# Tuning a nanobody against a stress-induced protein

The target is a stress-induced protein, and the sequence used here may be only one domain of it.

Target sequence: MVGEQLETMDELLKLQAHLEKYQQIEMNEKDTCDKKELHFIRQEIYRTEVALKMLHEKFEEQTNSVIQSFATEKMISNLG

The site lies on the target's helices and mixes charged side chains with hydrophobic ones. The binder is a 115-residue nanobody, with three loops (CDR1, CDR2 and CDR3) on a supporting framework.

Starting binder: QVQLQESGGGLVQPGGSLRLSCAASGSIENLLFIGWYRQPPGKQREWVATIYGKDVIAYADSVKGRFAISRDNAKNTVYLQMNDLKPEDTAVYYCNAGSGGDPSWGQGTQVTVSS

Residues are numbered sequentially along each chain, without an antibody numbering scheme. All structures and outcomes are computed, with no experiment to confirm them. Every swap is in the binder, and each mutant is built on and compared with the current lead, initially the starting design.

## Mutant 1: K54→Y and D55→Y

Q: In CDR2, the backbone of K54 hydrogen-bonds to target E11, and D55 forms a salt bridge with target K58. Would you expect two tyrosines here to loosen the binder's hold?

A: Yes, the predicted hold loosens, and both swaps are dropped. The mutant has no reliable docked structure. Losing the charge pair or adding two bulky rings could be responsible, but the swaps cannot be judged separately.

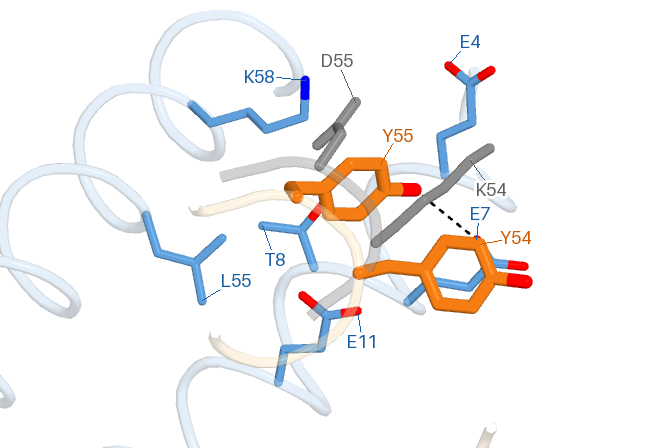
K54→Y and D55→Y near target E7, E11 and K58, with old side chains in gray, new ones in orange and target residues in blue. Dashes in these pictures mark polar contacts in a single prediction; the description keeps to bonds found in a majority of the models.

## Mutant 2: V56→M

Q: V56 in CDR2 rests against target M54 and L55. Is the V56→M mutant predicted to bind worse than the current lead?

A: No, it is about equivalent in the prediction, so valine stays. Methionine keeps both contacts and reaches target A51, while binder T50 loses its hydrogen bond to target R47. This patch seems to accept either hydrophobic side chain.

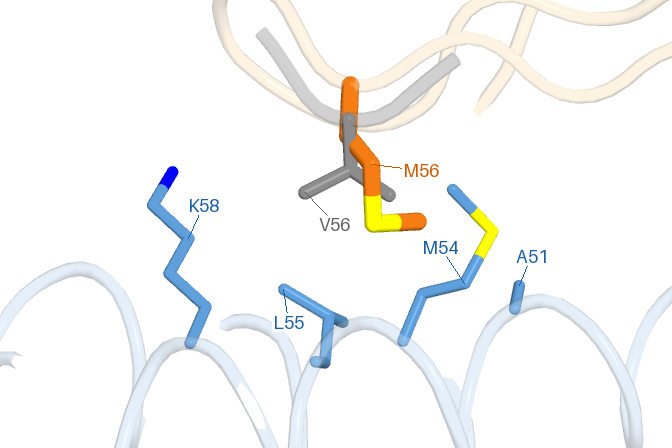
V56→M beside target A51, M54 and L55.

## Mutant 3: D102→E

Q: D102 in CDR3 forms a salt bridge with target K21. How does predicted affinity respond to D102→E?

A: It holds steady, and the swap is set aside. The longer glutamate only grazes K21, which suggests the original bridge contributes little.

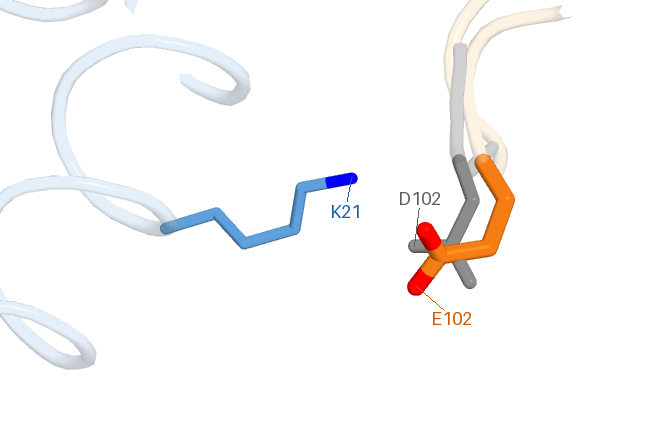
D102→E beside target K21.

## Mutant 4: K54→H

Q: K54 in CDR2 bonds to target E11 through its backbone. Does K54→H make the modelled complex less stable?

A: No, predicted stability is about the same, and lysine remains. Histidine keeps the backbone bond, which needs no particular side chain, and both touches and hydrogen-bonds to target E7. The loss of binder T50's bond to target R47 may offset that gain.

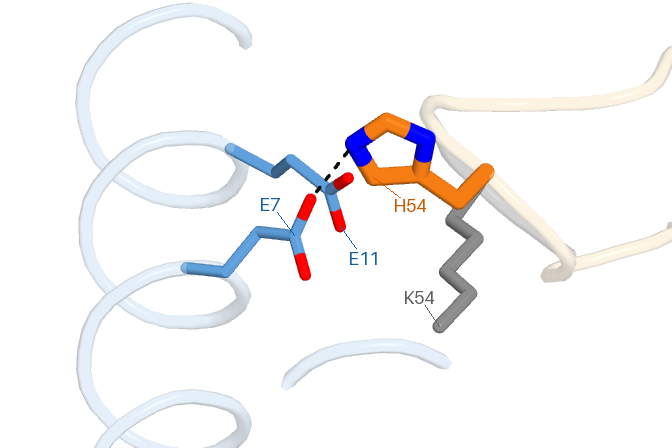
K54→H near target E7 and E11.

## Mutant 5: L32→S

Q: L32 in CDR1 lies against target K14 and L15. What is the verdict on L32→S: tighter, looser or the same?

A: Predicted binding is the same, so the current lead stands. The small, polar serine makes no lasting contact. Binder F33 also leaves target H18 and binder T50 loses its bond to target R47, while binder W47 picks up target V50. Leucine's packing appears dispensable at this stage.

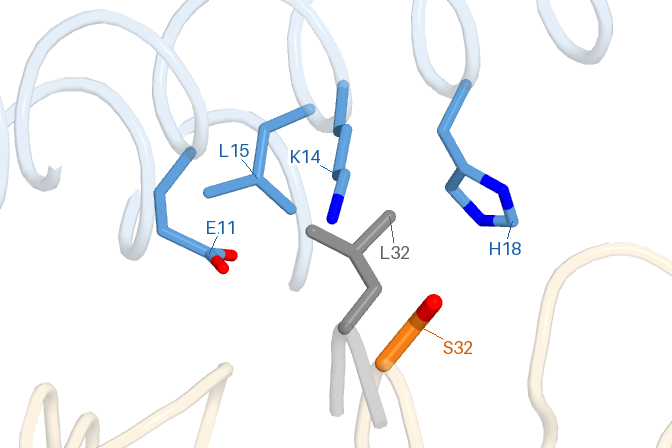
L32→S near target K14, L15 and H18.

## Mutant 6: Y52→D and V56→T

Q: In CDR2, Y52 contacts target L15 and A51 and hydrogen-bonds to the backbone of target R47, while V56 meets target M54 and L55. Would you expect Y52→D with V56→T to loosen the hold?

A: Yes, it loosens in the prediction, and neither swap is kept. No dependable binding arrangement emerges. Both swaps put polar groups against hydrophobic surface, where shedding water is probably costly, though neither can be singled out.

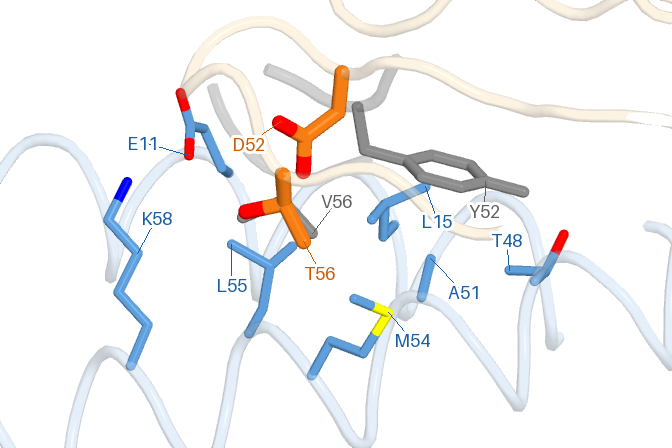
Y52→D and V56→T laid onto the earlier design's pose, near target L15, A51, M54 and L55.

## Mutant 7: G53→F

Q: G53 in CDR2 only brushes target E11. Is the G53→F mutant predicted to bind worse than the current lead?

A: No, it is predicted to bind better and becomes the current lead. The ring settles against target E11, K14 and L15, probably covering leucine and the carbon stems of the charged residues where glycine leaves a gap. Binder W47 and A58 gain contact with target V50, although binder T50's bond to target R47 goes.

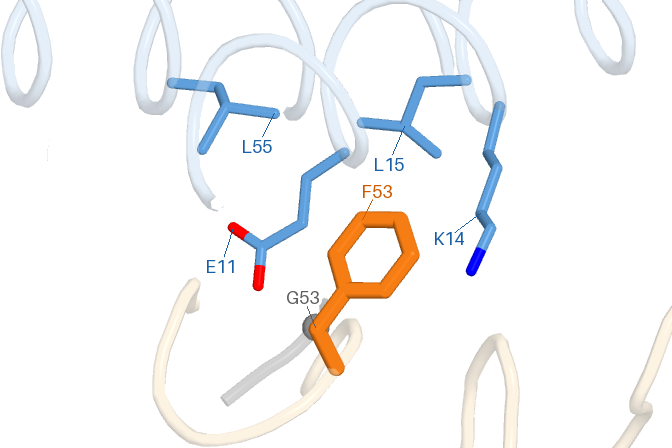
G53→F among target E11, K14, L15 and L55.

## Mutant 8: T50→S and G98→E

Q: T50 in CDR2 now has only marginal contact with target R47, and G98 in CDR3 has no consistent partner. What do T50→S and G98→E together do to predicted affinity?

A: Predicted affinity rises, and both swaps join the current lead. Serine still only skims R47, and glutamate lightly touches target H18 and K21. Binder Y52 trades its bond to R47's backbone for packing against that residue, and binder V56 gains contact with target M54. An acid may suit these basic surroundings, but the credit belongs to the pair.

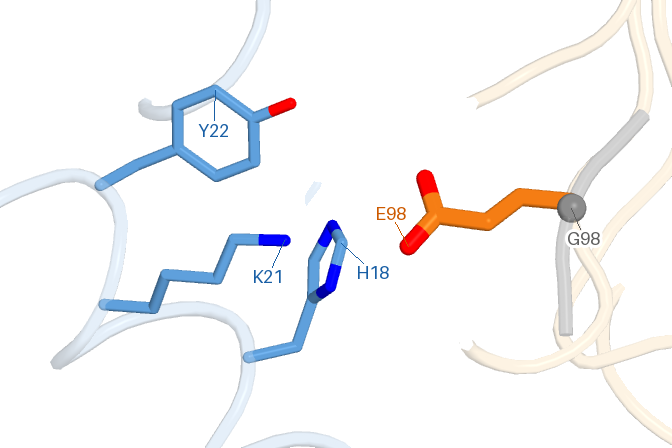
G98→E near target H18, K21 and Y22.

## Mutant 9: F53→Y

Q: F53 in CDR2 sits against target E11, K14 and L15. Does F53→Y make the modelled association less stable?

A: Yes, it is predicted to be far less stable, so phenylalanine stays. The mutant cannot be placed on the target with confidence. Tyrosine adds only a hydroxyl, which suggests that the ring's tip has little room or no partner for a polar group.

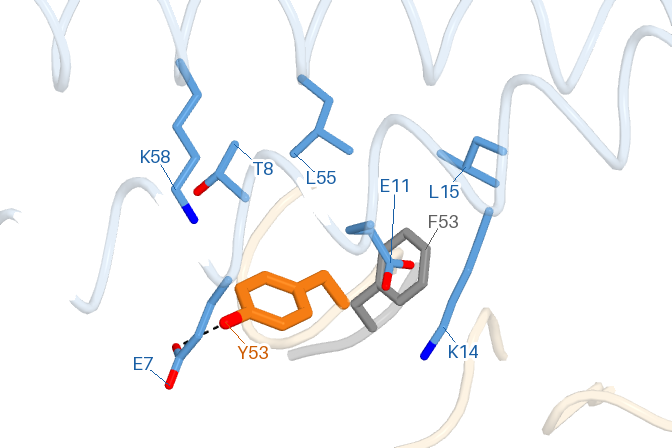
F53→Y near target E11, K14, L15 and L55.

## Mutant 10: E98→K

Q: E98 in CDR3 is in faint contact with target H18 and K21. Is E98→K predicted to give tighter, looser or the same binding?

A: Much looser, by the prediction, and glutamate is retained. No trustworthy pose is found. A positive charge here would plausibly be repelled by nearby target K21 and R47, so even a lightly touching residue can matter.

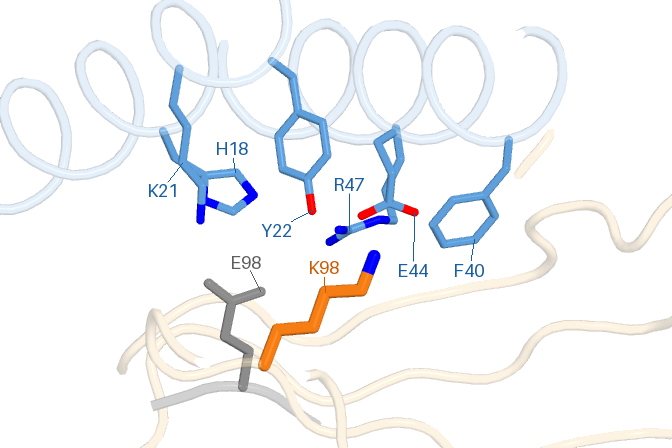
E98→K laid onto the earlier design's pose, near target H18, K21, E44 and R47.

## Mutant 11: D55→E

Q: D55 in CDR2 pairs with the positive charge of target K58. Would you expect D55→E to loosen the hold?

A: Yes, the computed hold is looser, and aspartate stays. The salt bridge survives, but binder Y52 no longer packs against target R47. Charge alone is apparently not enough, and the shorter acid may position the loop better.

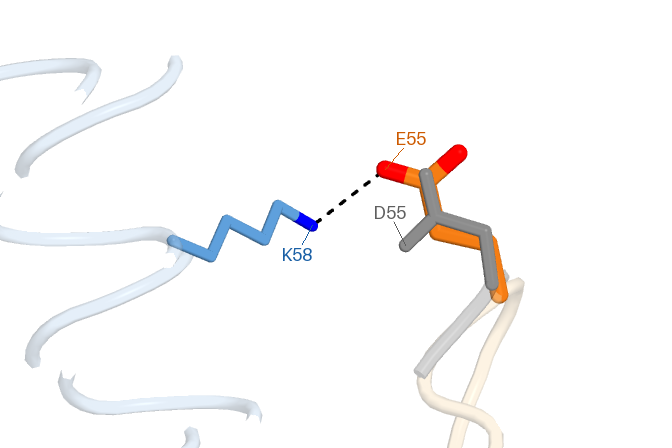
D55→E beside target K58.

## Mutant 12: Y52→V

Q: Y52 in CDR2 touches target L15, R47 and A51 and hydrogen-bonds to R47. Is the Y52→V mutant predicted to bind worse than the current lead?

A: No, its predicted binding is far better, and it takes over as the current lead. Valine keeps L15 and A51 but gives up R47, and binder A58 loses target A51. In CDR1, binder L32 and F33 gain contact with L15, and F33 also reaches target T48. A compact hydrophobic residue probably lets these neighbors close in while still covering the patch.

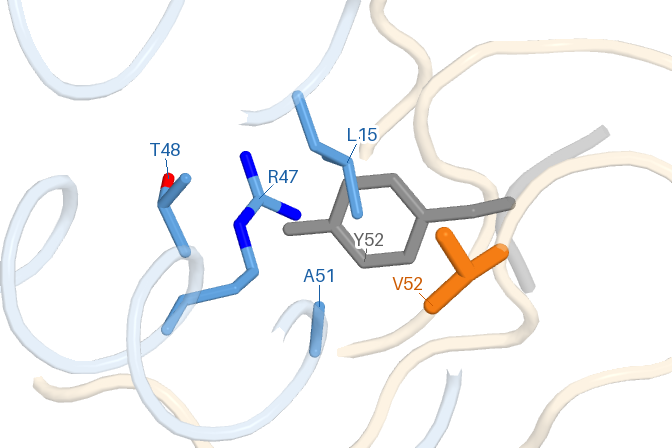
Y52→V among target L15, R47, T48 and A51.

## Mutant 13: F33→I and K54→H

Q: F33 in CDR1 is nestled among target L15, R47, T48 and A51, and K54 in CDR2 now touches target E7 and forms a salt bridge with it. How does predicted affinity change with F33→I and K54→H?

A: It falls, and both swaps are discarded. Isoleucine reaches only R47, histidine offers E7 a hydrogen bond in place of the bridge, and binder Y37 loses its bond to R47. Since K54→H was neutral earlier, lost ring packing is the likelier cause, though this pair cannot prove it.

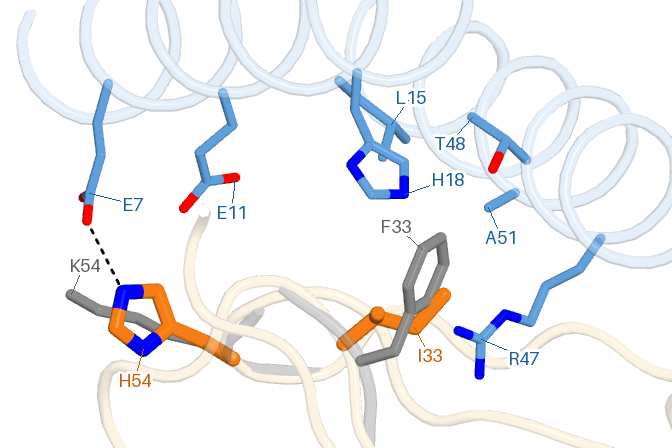
F33→I and K54→H near target E7, L15, R47, T48 and A51.

## Mutant 14: N30→D

Q: N30 in CDR1 just grazes target E11. Does N30→D make the modelled complex less stable?

A: No, computed stability hardly moves, and asparagine remains. Aspartate puts a negative charge close to the negative E11, but water may screen the repulsion at this edge of the interface.

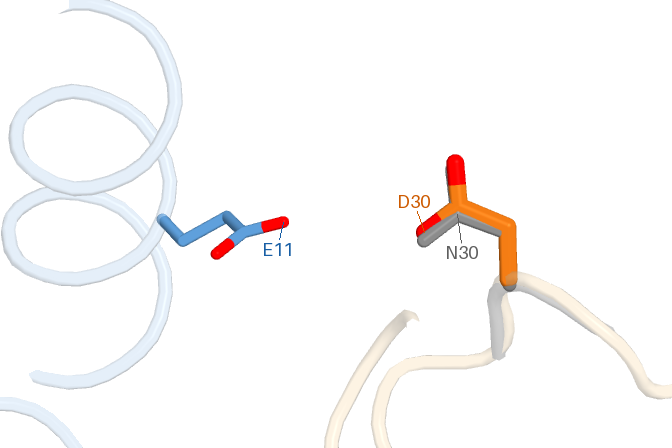
N30→D beside target E11.

## Mutant 15: N96→T and G100→D

Q: In CDR3, N96 hydrogen-bonds to target R47, and G100 brushes target K21. What is the verdict on N96→T with G100→D: tighter, looser or the same?

A: The same, as predicted binding goes, and neither is carried forward. Threonine scarcely reaches R47, and aspartate finds no steady partner. Binder Y37 loses its bond and packing with R47 and gains target Q43. The contacts do not explain why these losses cost so little.

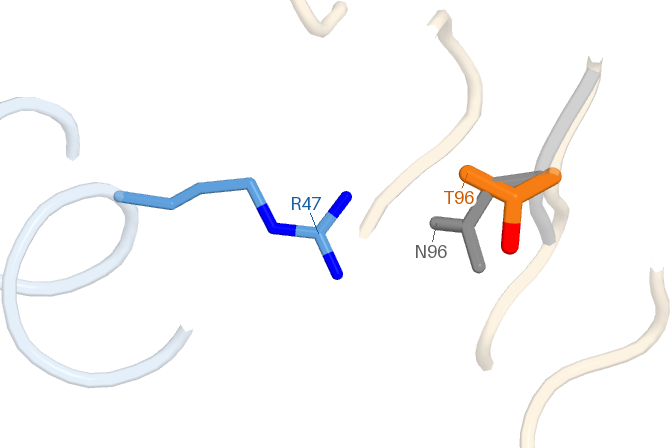
N96→T beside target R47.

## Mutant 16: F33→I

Q: The CDR1 ring of F33 contacts target L15, R47, T48 and A51. Would you expect F33→I alone to loosen the hold?

A: Yes, the modelled hold loosens, so F33 stays. Isoleucine again keeps only R47, and binder S50 loses a hydrogen bond to that arginine amid other small shifts. This swap is enough to lower predicted affinity without K54→H, probably because isoleucine cannot span the surface that the ring covers.

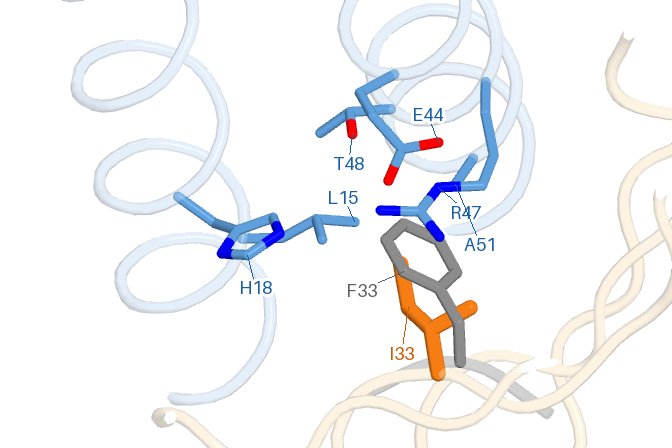
F33→I among target L15, R47, T48 and A51.

## Mutant 17: I57→M

Q: I57 in CDR2 makes glancing contact with target M54. Is the I57→M mutant predicted to bind worse than the current lead?

A: No, the two are predicted to be equivalent, and isoleucine stays. Methionine is just as peripheral, which suggests that this side chain does little at the interface.

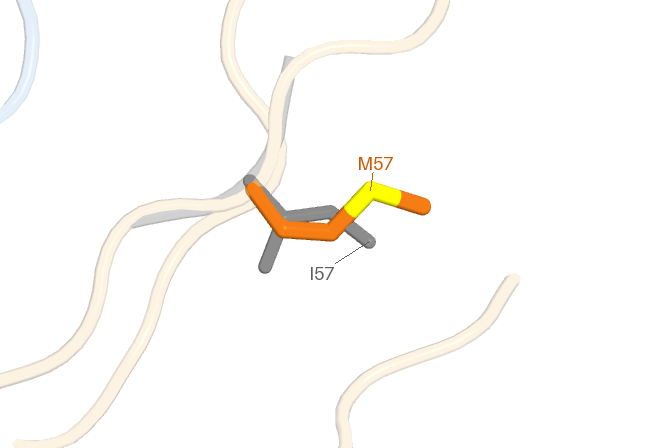
I57→M, with no target residue close enough to be drawn.

## Mutant 18: N30→Y

Q: N30 in CDR1 is at the fringe of target E11. What does N30→Y do to predicted affinity?

A: It holds steady, and the current lead is unchanged. Tyrosine makes no persistent contact, and binder K54 stops packing against target E7. With both an acid and a ring tolerated, position 30 probably faces mostly water.

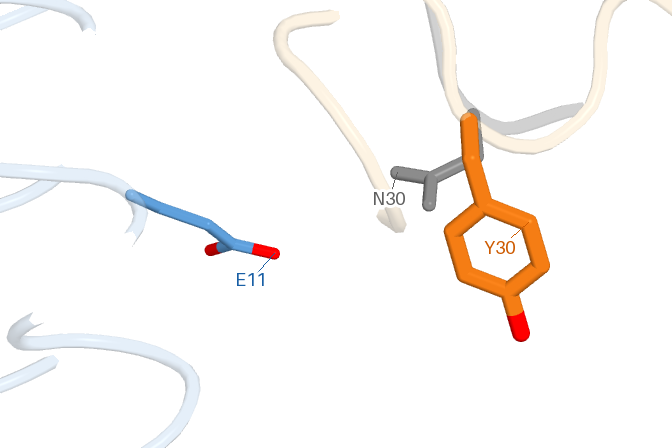
N30→Y near target E11.

## Mutant 19: Y59→A

Q: Y59 in CDR2 only lightly touches target V50. Does Y59→A make the modelled association less stable?

A: No, predicted stability is much the same, and the swap is not adopted. Alanine keeps the faint contact, and binder A58 regains target A51. The tyrosine ring seems to contribute little.

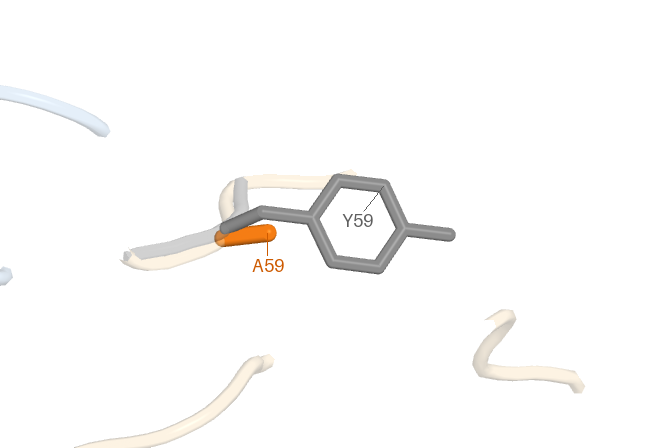
Y59→A, with no target residue near enough to be shown.

## The final design

The best design overall is mutant 12, which carries T50→S, Y52→V, G53→F and G98→E. Its predicted binding is far better than that of the starting design, and its interface is modelled with confidence.

Final binder: QVQLQESGGGLVQPGGSLRLSCAASGSIENLLFIGWYRQPPGKQREWVASIVFKDVIAYADSVKGRFAISRDNAKNTVYLQMNDLKPEDTAVYYCNAESGGDPSWGQGTQVTVSS

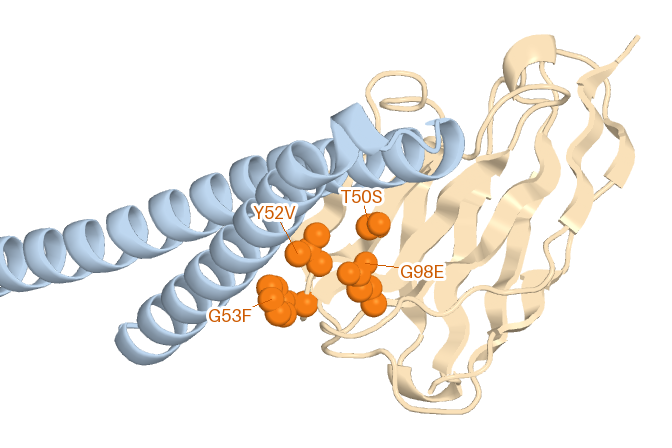
The whole final complex, with the target in pale blue, the binder in pale orange and side chains that differ from the start as orange spheres.

## What this target wants from a binder

The predictions favor a closely fitted hydrophobic cluster around target L15, A51 and L55. On the binder, that means a broad ring at F33, a compact side chain at V52 and a ring without a hydroxyl at F53. Beside them, either valine or methionine at binder position 56 covers target M54 and L55.

They also favor acids facing the target's basic residues. The short binder D55 pairs with target K58. In the final model, binder E98 forms a salt bridge with target R47 and hydrogen-bonds to target H18, despite lying near the like-charged target E44. Binder Y37, S50 and N96 also hydrogen-bond to R47, though N96 appears replaceable.

Framework residues supply the rest of the modelled interface, including binder Y37 and W105 on target F40 and binder W47 on target Y46, R47 and V50. They are never swapped, so their importance is untested. Binder positions 30, 32, 54, 57, 59 and 102 tolerate the single swaps tried, with no predicted gain.

The predictions argue against isoleucine at binder position 33, tyrosine at 52 or 53, the longer acid at 55 and lysine at 98. They also disfavor making 52 and 56 polar together, or placing tyrosines at both 54 and 55.